Changing a nanobody against a YraN family protein

The target is a YraN family protein from Coriobacteriia: MADDLKTGDRMARAAMTTEPMAKKIAERYLASRGYEILARDWRCGGESVDIVAKDGDVAVLVDVAAGGGELGGEFAEVEAAADRLVRAAELFCDRFDIERGACRIDCLRFRLRDRDHATIRHYIGAGGVEPAC

The starting nanobody, numbered sequentially rather than by an antibody scheme: QVQLVESGGGLVQSGDSLRLSCTASGRPVRFLWMGWYRQAPGKRRELVADIASDGNPNYADSVKGRFTISRDNTKDTVYLQMNSLKPEDTAVYYCNALDEEHLDLYWGKGTQVTVSS

Modelled complex:
């Protein structure tokens, strides 16, 4: 009984929350929040970023992942993901002549609530980079 | 809580048309970014079309010119008109809604579309 439910949940999550699909939904989410999408799957110097967006005057490098666990474990995972993007943010700012304080790292995580429902968690400024101001 | 119910799937021949419907309850459709995704056997679920709350549509390249997404806010329903169907369009089609106010994402249970040659 419990094993069947867990198996069904894993299959439903895989069907609903694949990384390419999560990126498409993340773009819709960011657009609905007023962000301008600047690039998808941006790559430079061996680094890659799922979405580059603009929140007002701030460039935002966004890391997207689906299927996150409990919130506590998710915080640690988000911190690690943001740390990996610090070099990408440096390369992005250098390439486009952007002050580091005008660039931000965000993480978007989809948390499965049941088979047909997920919540979106948006971790703003996850990389420890202070925005300009 | 939003619930989504798809209808209109079926078995058709290549070149035929079908119209899928997705009716939302628990939240007026005018507040939802609605979309259609599909999943063929052995493949990942992929975007087919979506429509913003303001009515602006977006399509996957593989369906541009053949499929049209639309919304009827008075019936809380979103439609997918599928013309010139091909065997590769065979899939389970899932309705999807993004609730912008509550930051929630919902899926329907899907409706099967089968296109024979």
């Amino acid at each position: 009984m419990a094993d069947d439910l867990k198996t069904g949940d894993r299959m439903a999550r895989a069907a609903m929350t694949t990384e390419p699909m999560a990126k498409k939904i993340a773009e819709r989410y960011l657009a609905s929040r007023g962000y301008e999408i600047l690039a998808r799957d941006w790559r430079c110097g061996g680094e890659s970023v799922d979405i580059v967006a603009k929140d007002g005057d701030v460039a935002v490098l966004v890391d997207v992942a689906a299927g996150g666990g409990e919130l506590g474990g998710e915080f640690a995972e988000v911190e690690a993901a943001a740390d990996r993007l610090v070099r990408a943010a440096e390369l992005f700012c250098d390439r486009f002549d952007i002050e580091r304080g005008a660039c931000r790292i965000d993480c978007l995580r989809f948390r499965l609530r049941d088979r047909d429902h997920a919540t979106i968690r948006h971790y703003i400024g996850a990389g420890g980079v202070e925005p300009a101001c | 809580q939003v619930q989504l119910v798809e209808s209109g799937g079926g078995l058709v021949q290549s070149g035929d048309s079908l119209r899928l419907s997705c009716t939302a309850s628990g939240r007026p459709v005018r507040f939802l970014w609605m979309g259609w995704y599909r999943q063929a056997p052995g493949k990942r679920r992929e975007l087919v079309a979506d429509i913003a709350s303001d009515g602006n549509p977006n399509y996957a390249d593989s369906v541009k010119g053949r499929f049209t997404i639309s919304r009827d806010n008075t019936k809380d329903t979103v439609y997918l008109q599928m013309n010139s169907l091909k065997p590769e369009d065979t899939a389970v089609y899932y309705c999807n809604a993004l609730d912008e106010e509550h930051l929630d994402l919902y899926w329907g249970k899907g409706t099967q579309v089968t296109v024979s040659s």

All structures and binding outcomes here are predicted by a model, and none has been measured.

1. Problem: How does the starting nanobody, our baseline, respond to D50→Q in CDR2 and L105→Y in CDR3? Solution: The mutant is predicted to bind more weakly, and it has no reliable pose. In the baseline, D50 forms a salt bridge with R28 on a target helix, while L105 rests against target I25, F110 and A118. Glutamine lacks the charge and tyrosine may be too bulky, but either change could be responsible.

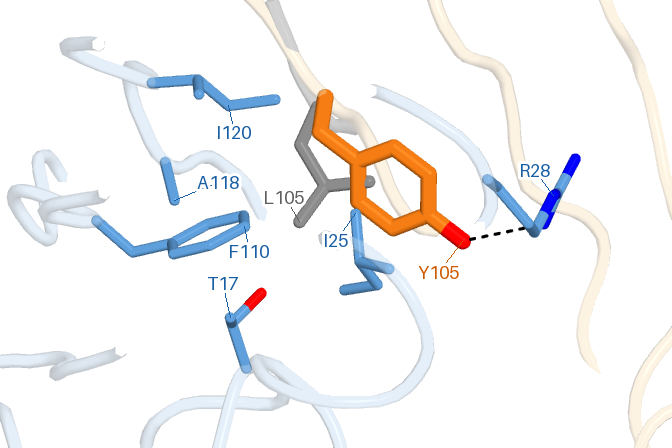
L105→Y near target I25, F110 and A118, with the old side chain gray, the new one orange and target residues blue. Only one of the repeated predictions is pictured each time, with dashes for its possible hydrogen bonds; the text follows the consensus of the predictions, so the two can differ.

2. Problem: What happens with two aspartates, G35→D in CDR1 and L103→D in CDR3? Solution: The score is about level, so the baseline stays. G35 only grazed target R28, whereas D35 forms a salt bridge with it. D103 adds another with target R33, keeping leucine's contact with target Y29 and its backbone hydrogen bond to target I120. The cost of taking water away from the new charges may cancel what the bridges offer.

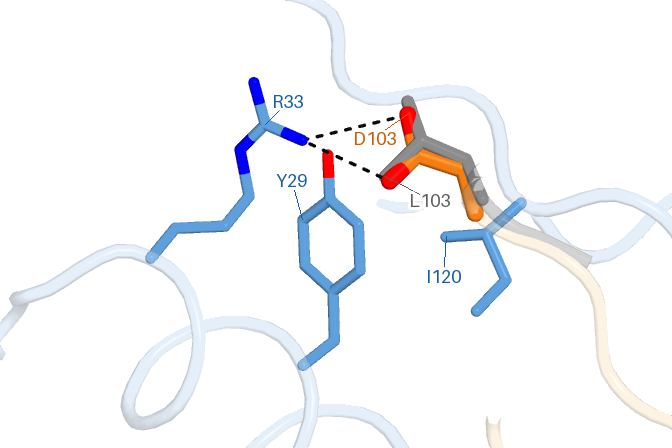
L103→D beside target Y29, R33 and I120.

3. Problem: Suppose two aspartates are replaced, through D50→G and, in CDR3, D104→S? Solution: This mutant is inferior by the score, with no dependable placement on the target. Glycine has no side chain to pair with target R28, and serine may be too short to reproduce the hydrogen bond from D104 to target H117. The two effects cannot be separated.

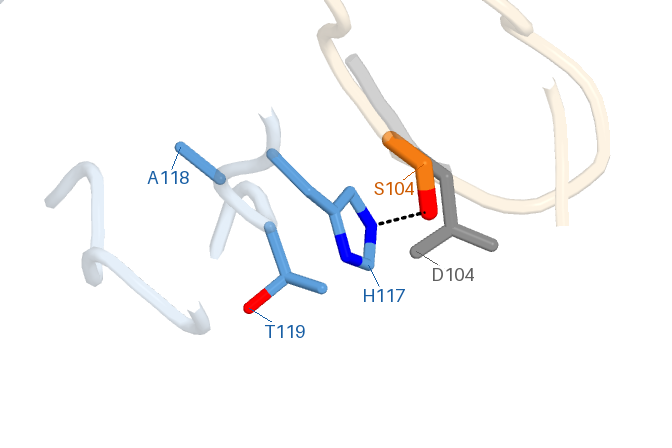
D104→S with target H117, A118 and T119.

4. Problem: What do two tyrosines do, D50→Y and L105→Y? Solution: Weaker binding is predicted, and the pose is again uncertain. An aromatic ring can lie against an arginine, but it cannot replace the salt bridge to target R28. Since L105→Y also appears in mutant 1, crowding near target I25 and F110 is a possible shared cause, although both mutants also lack D50.

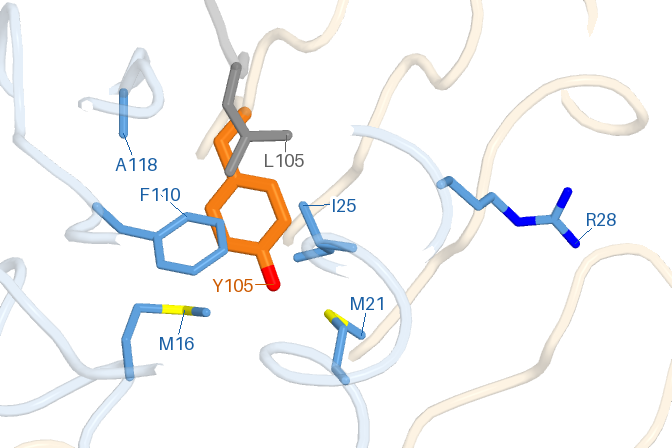
L105→Y among target M21, I25, F110 and A118.

5. Problem: How do positive charges fare, with W33→R in CDR1 and L98→K in CDR3? Solution: By the score the pair is inferior, and no trustworthy pose emerges. W33 lies against target R28, A31 and S32, and L98 against target R28 and Y29. Both changes would bring a positive charge close to the same arginine, so repulsion is a reasonable guess.

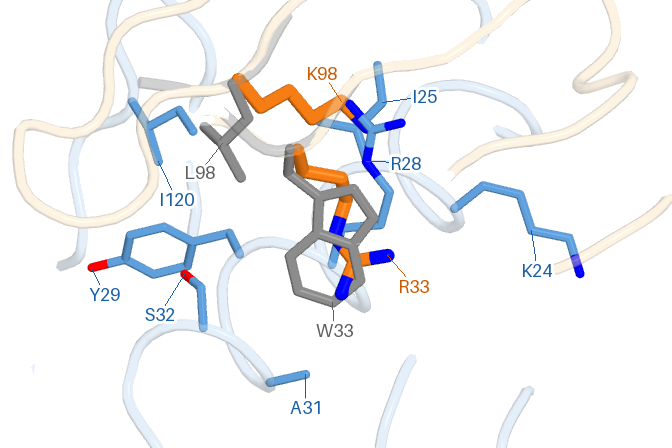
W33→R and L98→K, laid onto the baseline's pose, near target R28, Y29, A31 and S32.

6. Problem: What about D50→V together with L105→R? Solution: The mutant is expected to bind more weakly, and the model cannot place it with confidence. Valine gives up the charge pairing with target R28. Arginine would put a long, charged side chain on the hydrophobic patch of target I25, F110 and A118, which is probably costly too.

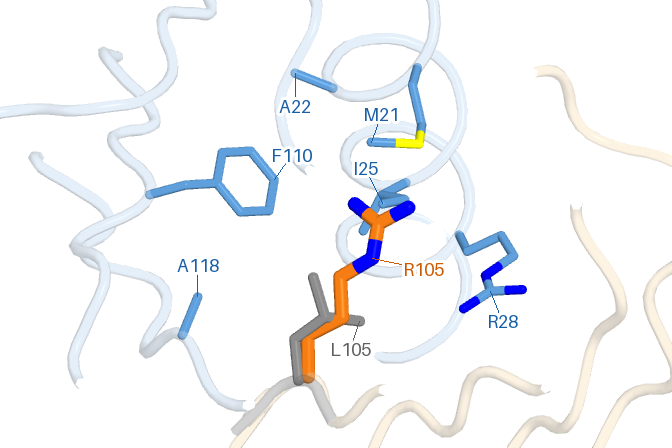
L105→R, laid onto the baseline's pose, near target I25, R28, F110 and A118.

7. Problem: Where do N96→Y and D104→E, both in CDR3, take the design? Solution: This mutant is predicted to bind far more tightly and becomes the baseline. N96 made a hydrogen bond to target R28, yet Y96 has no lasting target contact. E104 keeps the hydrogen bond to target H117 but packs less against it. Elsewhere, binder R45 gains a hydrogen bond to the backbone of target M16, binder Y94 meets that methionine, and L105 reaches target T17. Some helix contacts fade. A better seat against this target loop may help, but the contacts at the changed positions do not explain so large a gain.

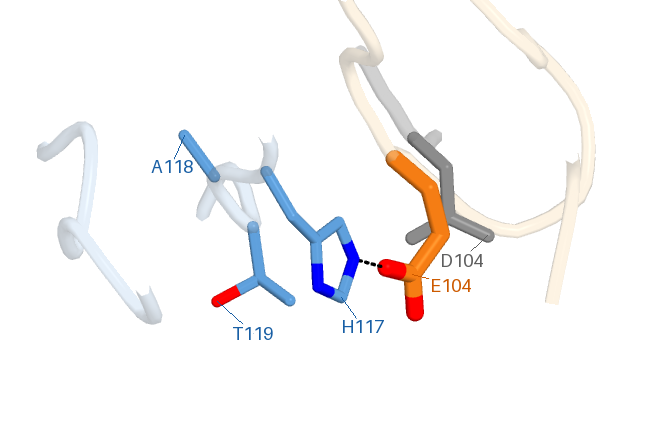
D104→E beside target H117, A118 and T119.

8. Problem: With Y96 and E104 in place, what is the effect of D50→L and L103→I? Solution: The result is far inferior by the score, with no convincing pose. Leucine cannot form the salt bridge to target R28. L103 touches target Y29 and I120 and bonds to the backbone of I120, and isoleucine, which branches nearer the main chain, might disturb that fit. Neither explanation is tested alone.

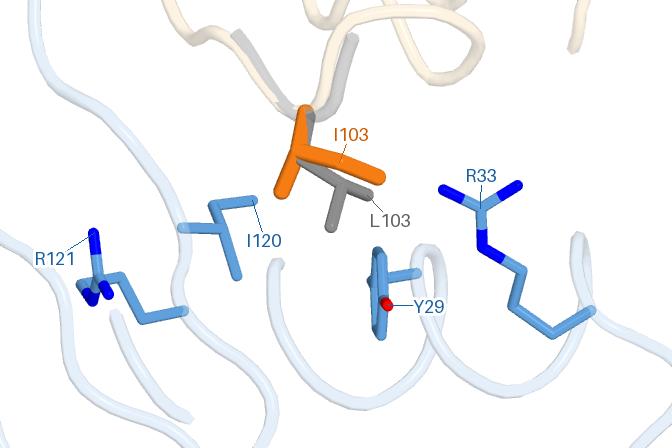
L103→I near target Y29, R33 and I120.

9. Problem: What if an acid moves along CDR3, through E104→N and Y106→E? Solution: Much weaker binding is predicted, and the pose becomes unreliable. In the baseline both positions meet H117 on a target strand, E104 by a hydrogen bond and Y106 by packing. The mutant removes the charge from one and the ring from the other, and E106 might also be repelled by nearby target D116.

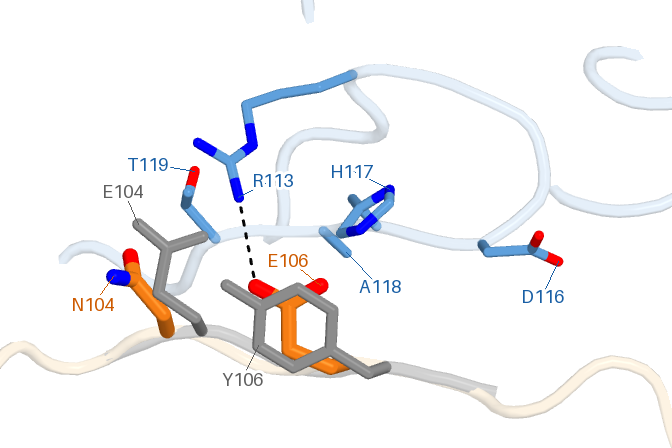
E104→N and Y106→E near target R113, D116 and H117.

10. Problem: How does the baseline take D50→H and L98→V? Solution: The mutant is predicted to bind far more weakly. H50 packs against target R28 and hydrogen-bonds to it, but the salt bridge is gone. V98, like the leucine in this baseline, only brushes the target. Binder L47 gains contact with target M21 and K24, while binder Y94, L105 and W107 lose contacts with target M16 and T17. Every mutant lacking D50 has fared worse, which suggests its charge matters, though each carries a second change.

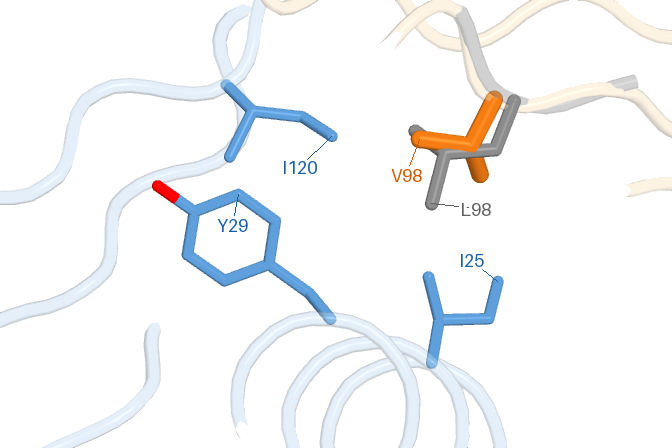
L98→V near target I25, Y29 and I120.

11. Problem: What comes of two serines, E104→S and Y106→S? Solution: The score rates this mutant inferior. S104 loses the hydrogen bond to target H117 and scarcely reaches the strand, while S106 makes such a bond in place of tyrosine's packing. Binder R45 and Y94 also let go of target M16. Simply having a hydrogen bond to the histidine is apparently not enough.

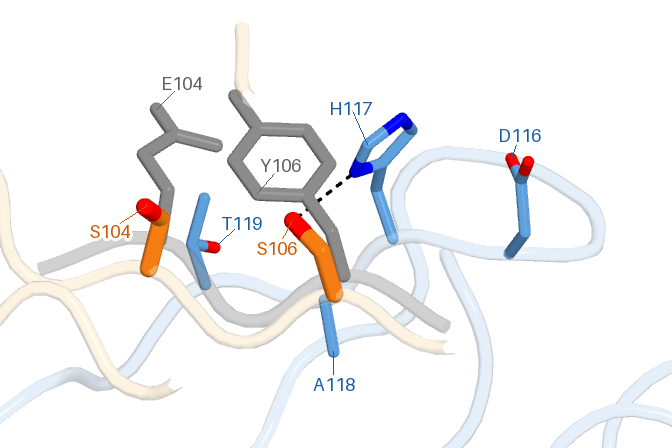
E104→S and Y106→S beside target D116, H117, A118 and T119.

12. Problem: And if two CDR3 leucines change, L103→I and L105→E? Solution: Predicted binding is much weaker, and no pose can be trusted. These leucines make backbone hydrogen bonds to target I120 and A118, pairing CDR3 with the target strand. Glutamate would have to bury a charge near target I25 and F110, which could upset that pairing. L103→I, shared with mutant 8, may also contribute.

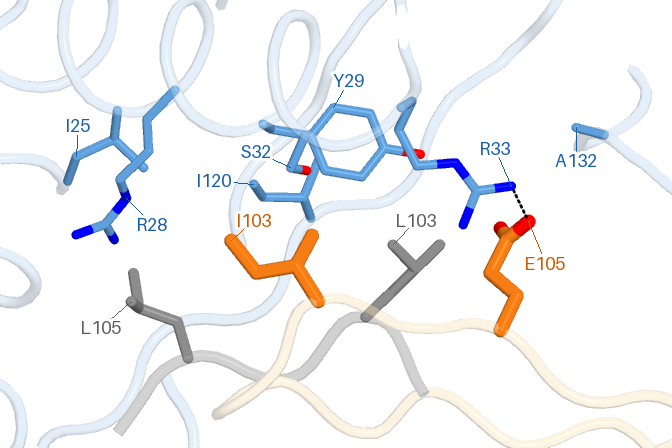
L103→I and L105→E near target I25, R28, Y29 and I120.

13. Problem: What follows from N58→T in CDR2 and L103→F? Solution: By the score, the mutant is far inferior. T58 largely loses the asparagine's contact with target R28. F103 keeps target Y29 and the backbone bond to target I120, but its ring packs against target R33 instead of I120. The pose shifts, and binder Y94 and L105 part from target M16 and T17. The larger ring may push the nanobody out of place, though T58 could share the blame.

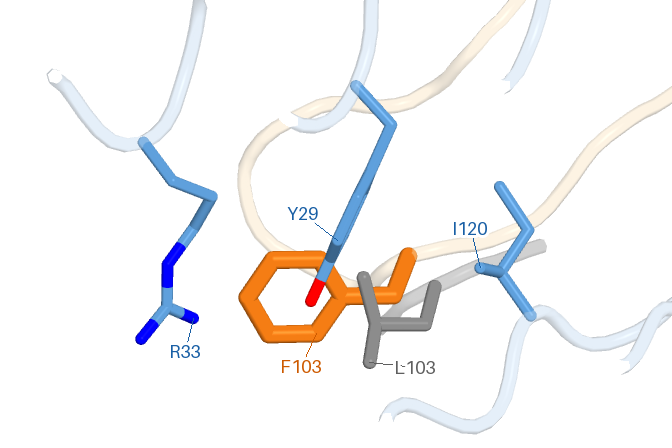
L103→F with target Y29, R33 and I120.

14. Problem: How do the conservative changes L105→V and Y106→F compare with the baseline? Solution: They are predicted to make it bind more weakly. V105 retains target I25, F110 and the backbone bond to target A118, but touches target I120 in place of T17. F106 meets target H117 as tyrosine did. Binder Y94 loses target M16, binder W107 its hydrogen bond to target T17, and binder K109 its salt bridge with target D116. Leucine's reach or tyrosine's hydroxyl may help seat this edge of the interface.

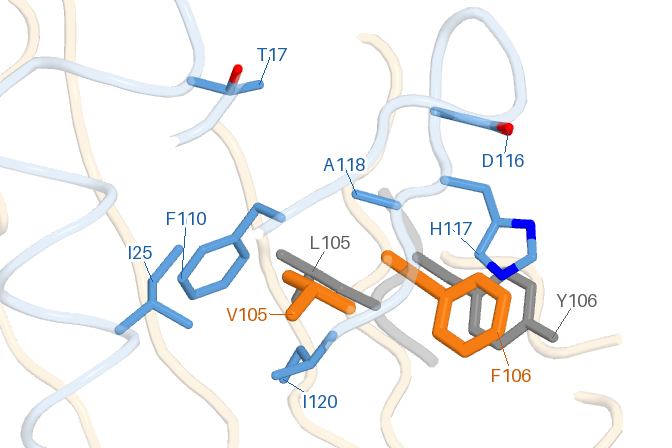
L105→V and Y106→F among target T17, I25, F110 and H117.

15. Problem: What happens when W33→M is combined with N58→Y? Solution: The mutant is superior by the score and becomes the baseline. M33 keeps tryptophan's contact with target R28 but gives up target S32. Y58 touches R28, as asparagine did, and also packs against and hydrogen-bonds to target K24. Binder Y37, L47 and D50 gain packing on the same helix. Tyrosine suits lysine and arginine, offering a ring for their long stems and a hydroxyl for their tips, but the credit belongs to the pair of changes.

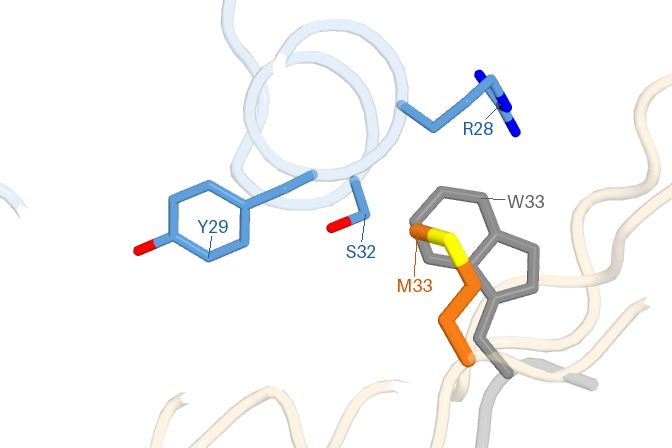
W33→M beside target R28, Y29 and S32.

16. Problem: With M33 and Y58 carried forward, what do A52→L in CDR2 and E104→D do? Solution: Predicted binding is about unchanged, and the baseline stands. L52 packs against target S32, which alanine hardly reached. D104 keeps the hydrogen bond to target H117 but loses glutamate's contact with target T119. The effects may cancel, or both may be small. Either acid seems acceptable here, hinting that N96→Y mattered in mutant 7.

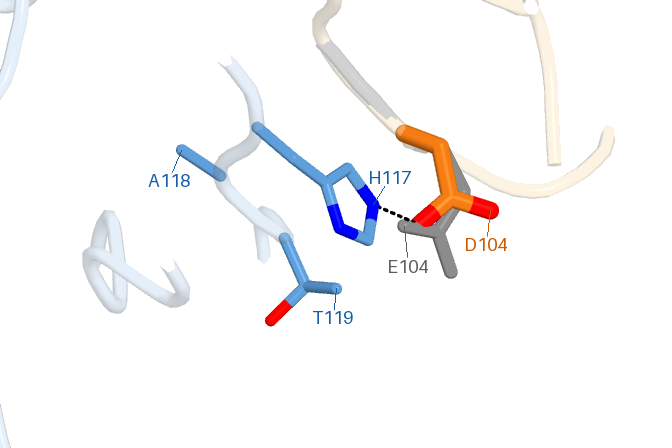
E104→D with target H117, A118 and T119.

The best design is mutant 15, which carries W33→M, N58→Y, N96→Y and D104→E. It has a confidently modelled interface and is predicted to bind far more tightly than the starting nanobody.

Its sequence is: QVQLVESGGGLVQSGDSLRLSCTASGRPVRFLMMGWYRQAPGKRRELVADIASDGNPYYADSVKGRFTISRDNTKDTVYLQMNSLKPEDTAVYYCYALDEEHLELYWGKGTQVTVSS

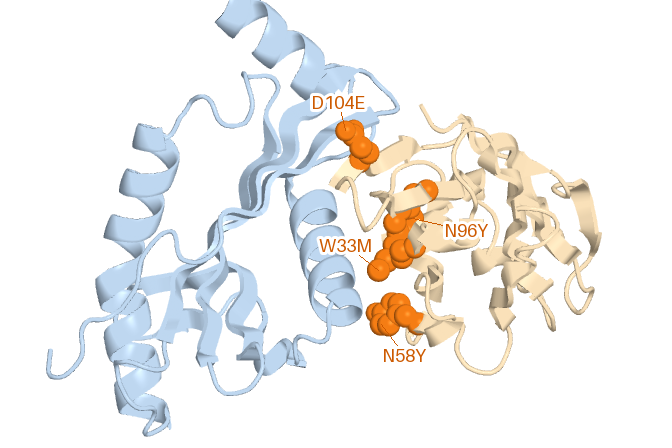
The whole final complex, with the target pale blue, the binder pale orange and the side chains that differ from the start as orange spheres.

What does this target want from a binder? The predictions favor a CDR3 that runs alongside the target strand, with binder L103, L105 and W107 bonding to the backbones of target I120, A118 and D116. Leucine is preferred at 105, against target I25 and F110. Leucine also suits 103, although aspartate is tolerated there alongside G35→D. Facing target H117, the favored arrangement is an acid at binder position 104 and tyrosine at 106.

On the helix, the predictions favor binder D50 paired with target R28, flanked by M33 and by a Y58 that reaches target K24. Y96 belongs to the largest gain despite making no steady contact. Framework residues count too: binder R45, Y94 and W107 cover target M16, and several inferior mutants loosen that contact.

The predictions discourage removing the acid at binder position 50 or 104, adding positive charge near target R28, putting charged, bulkier or shorter side chains at 105, and using isoleucine or phenylalanine at 103. Because every mutant carries two changes, each of these preferences is an inference from pairs.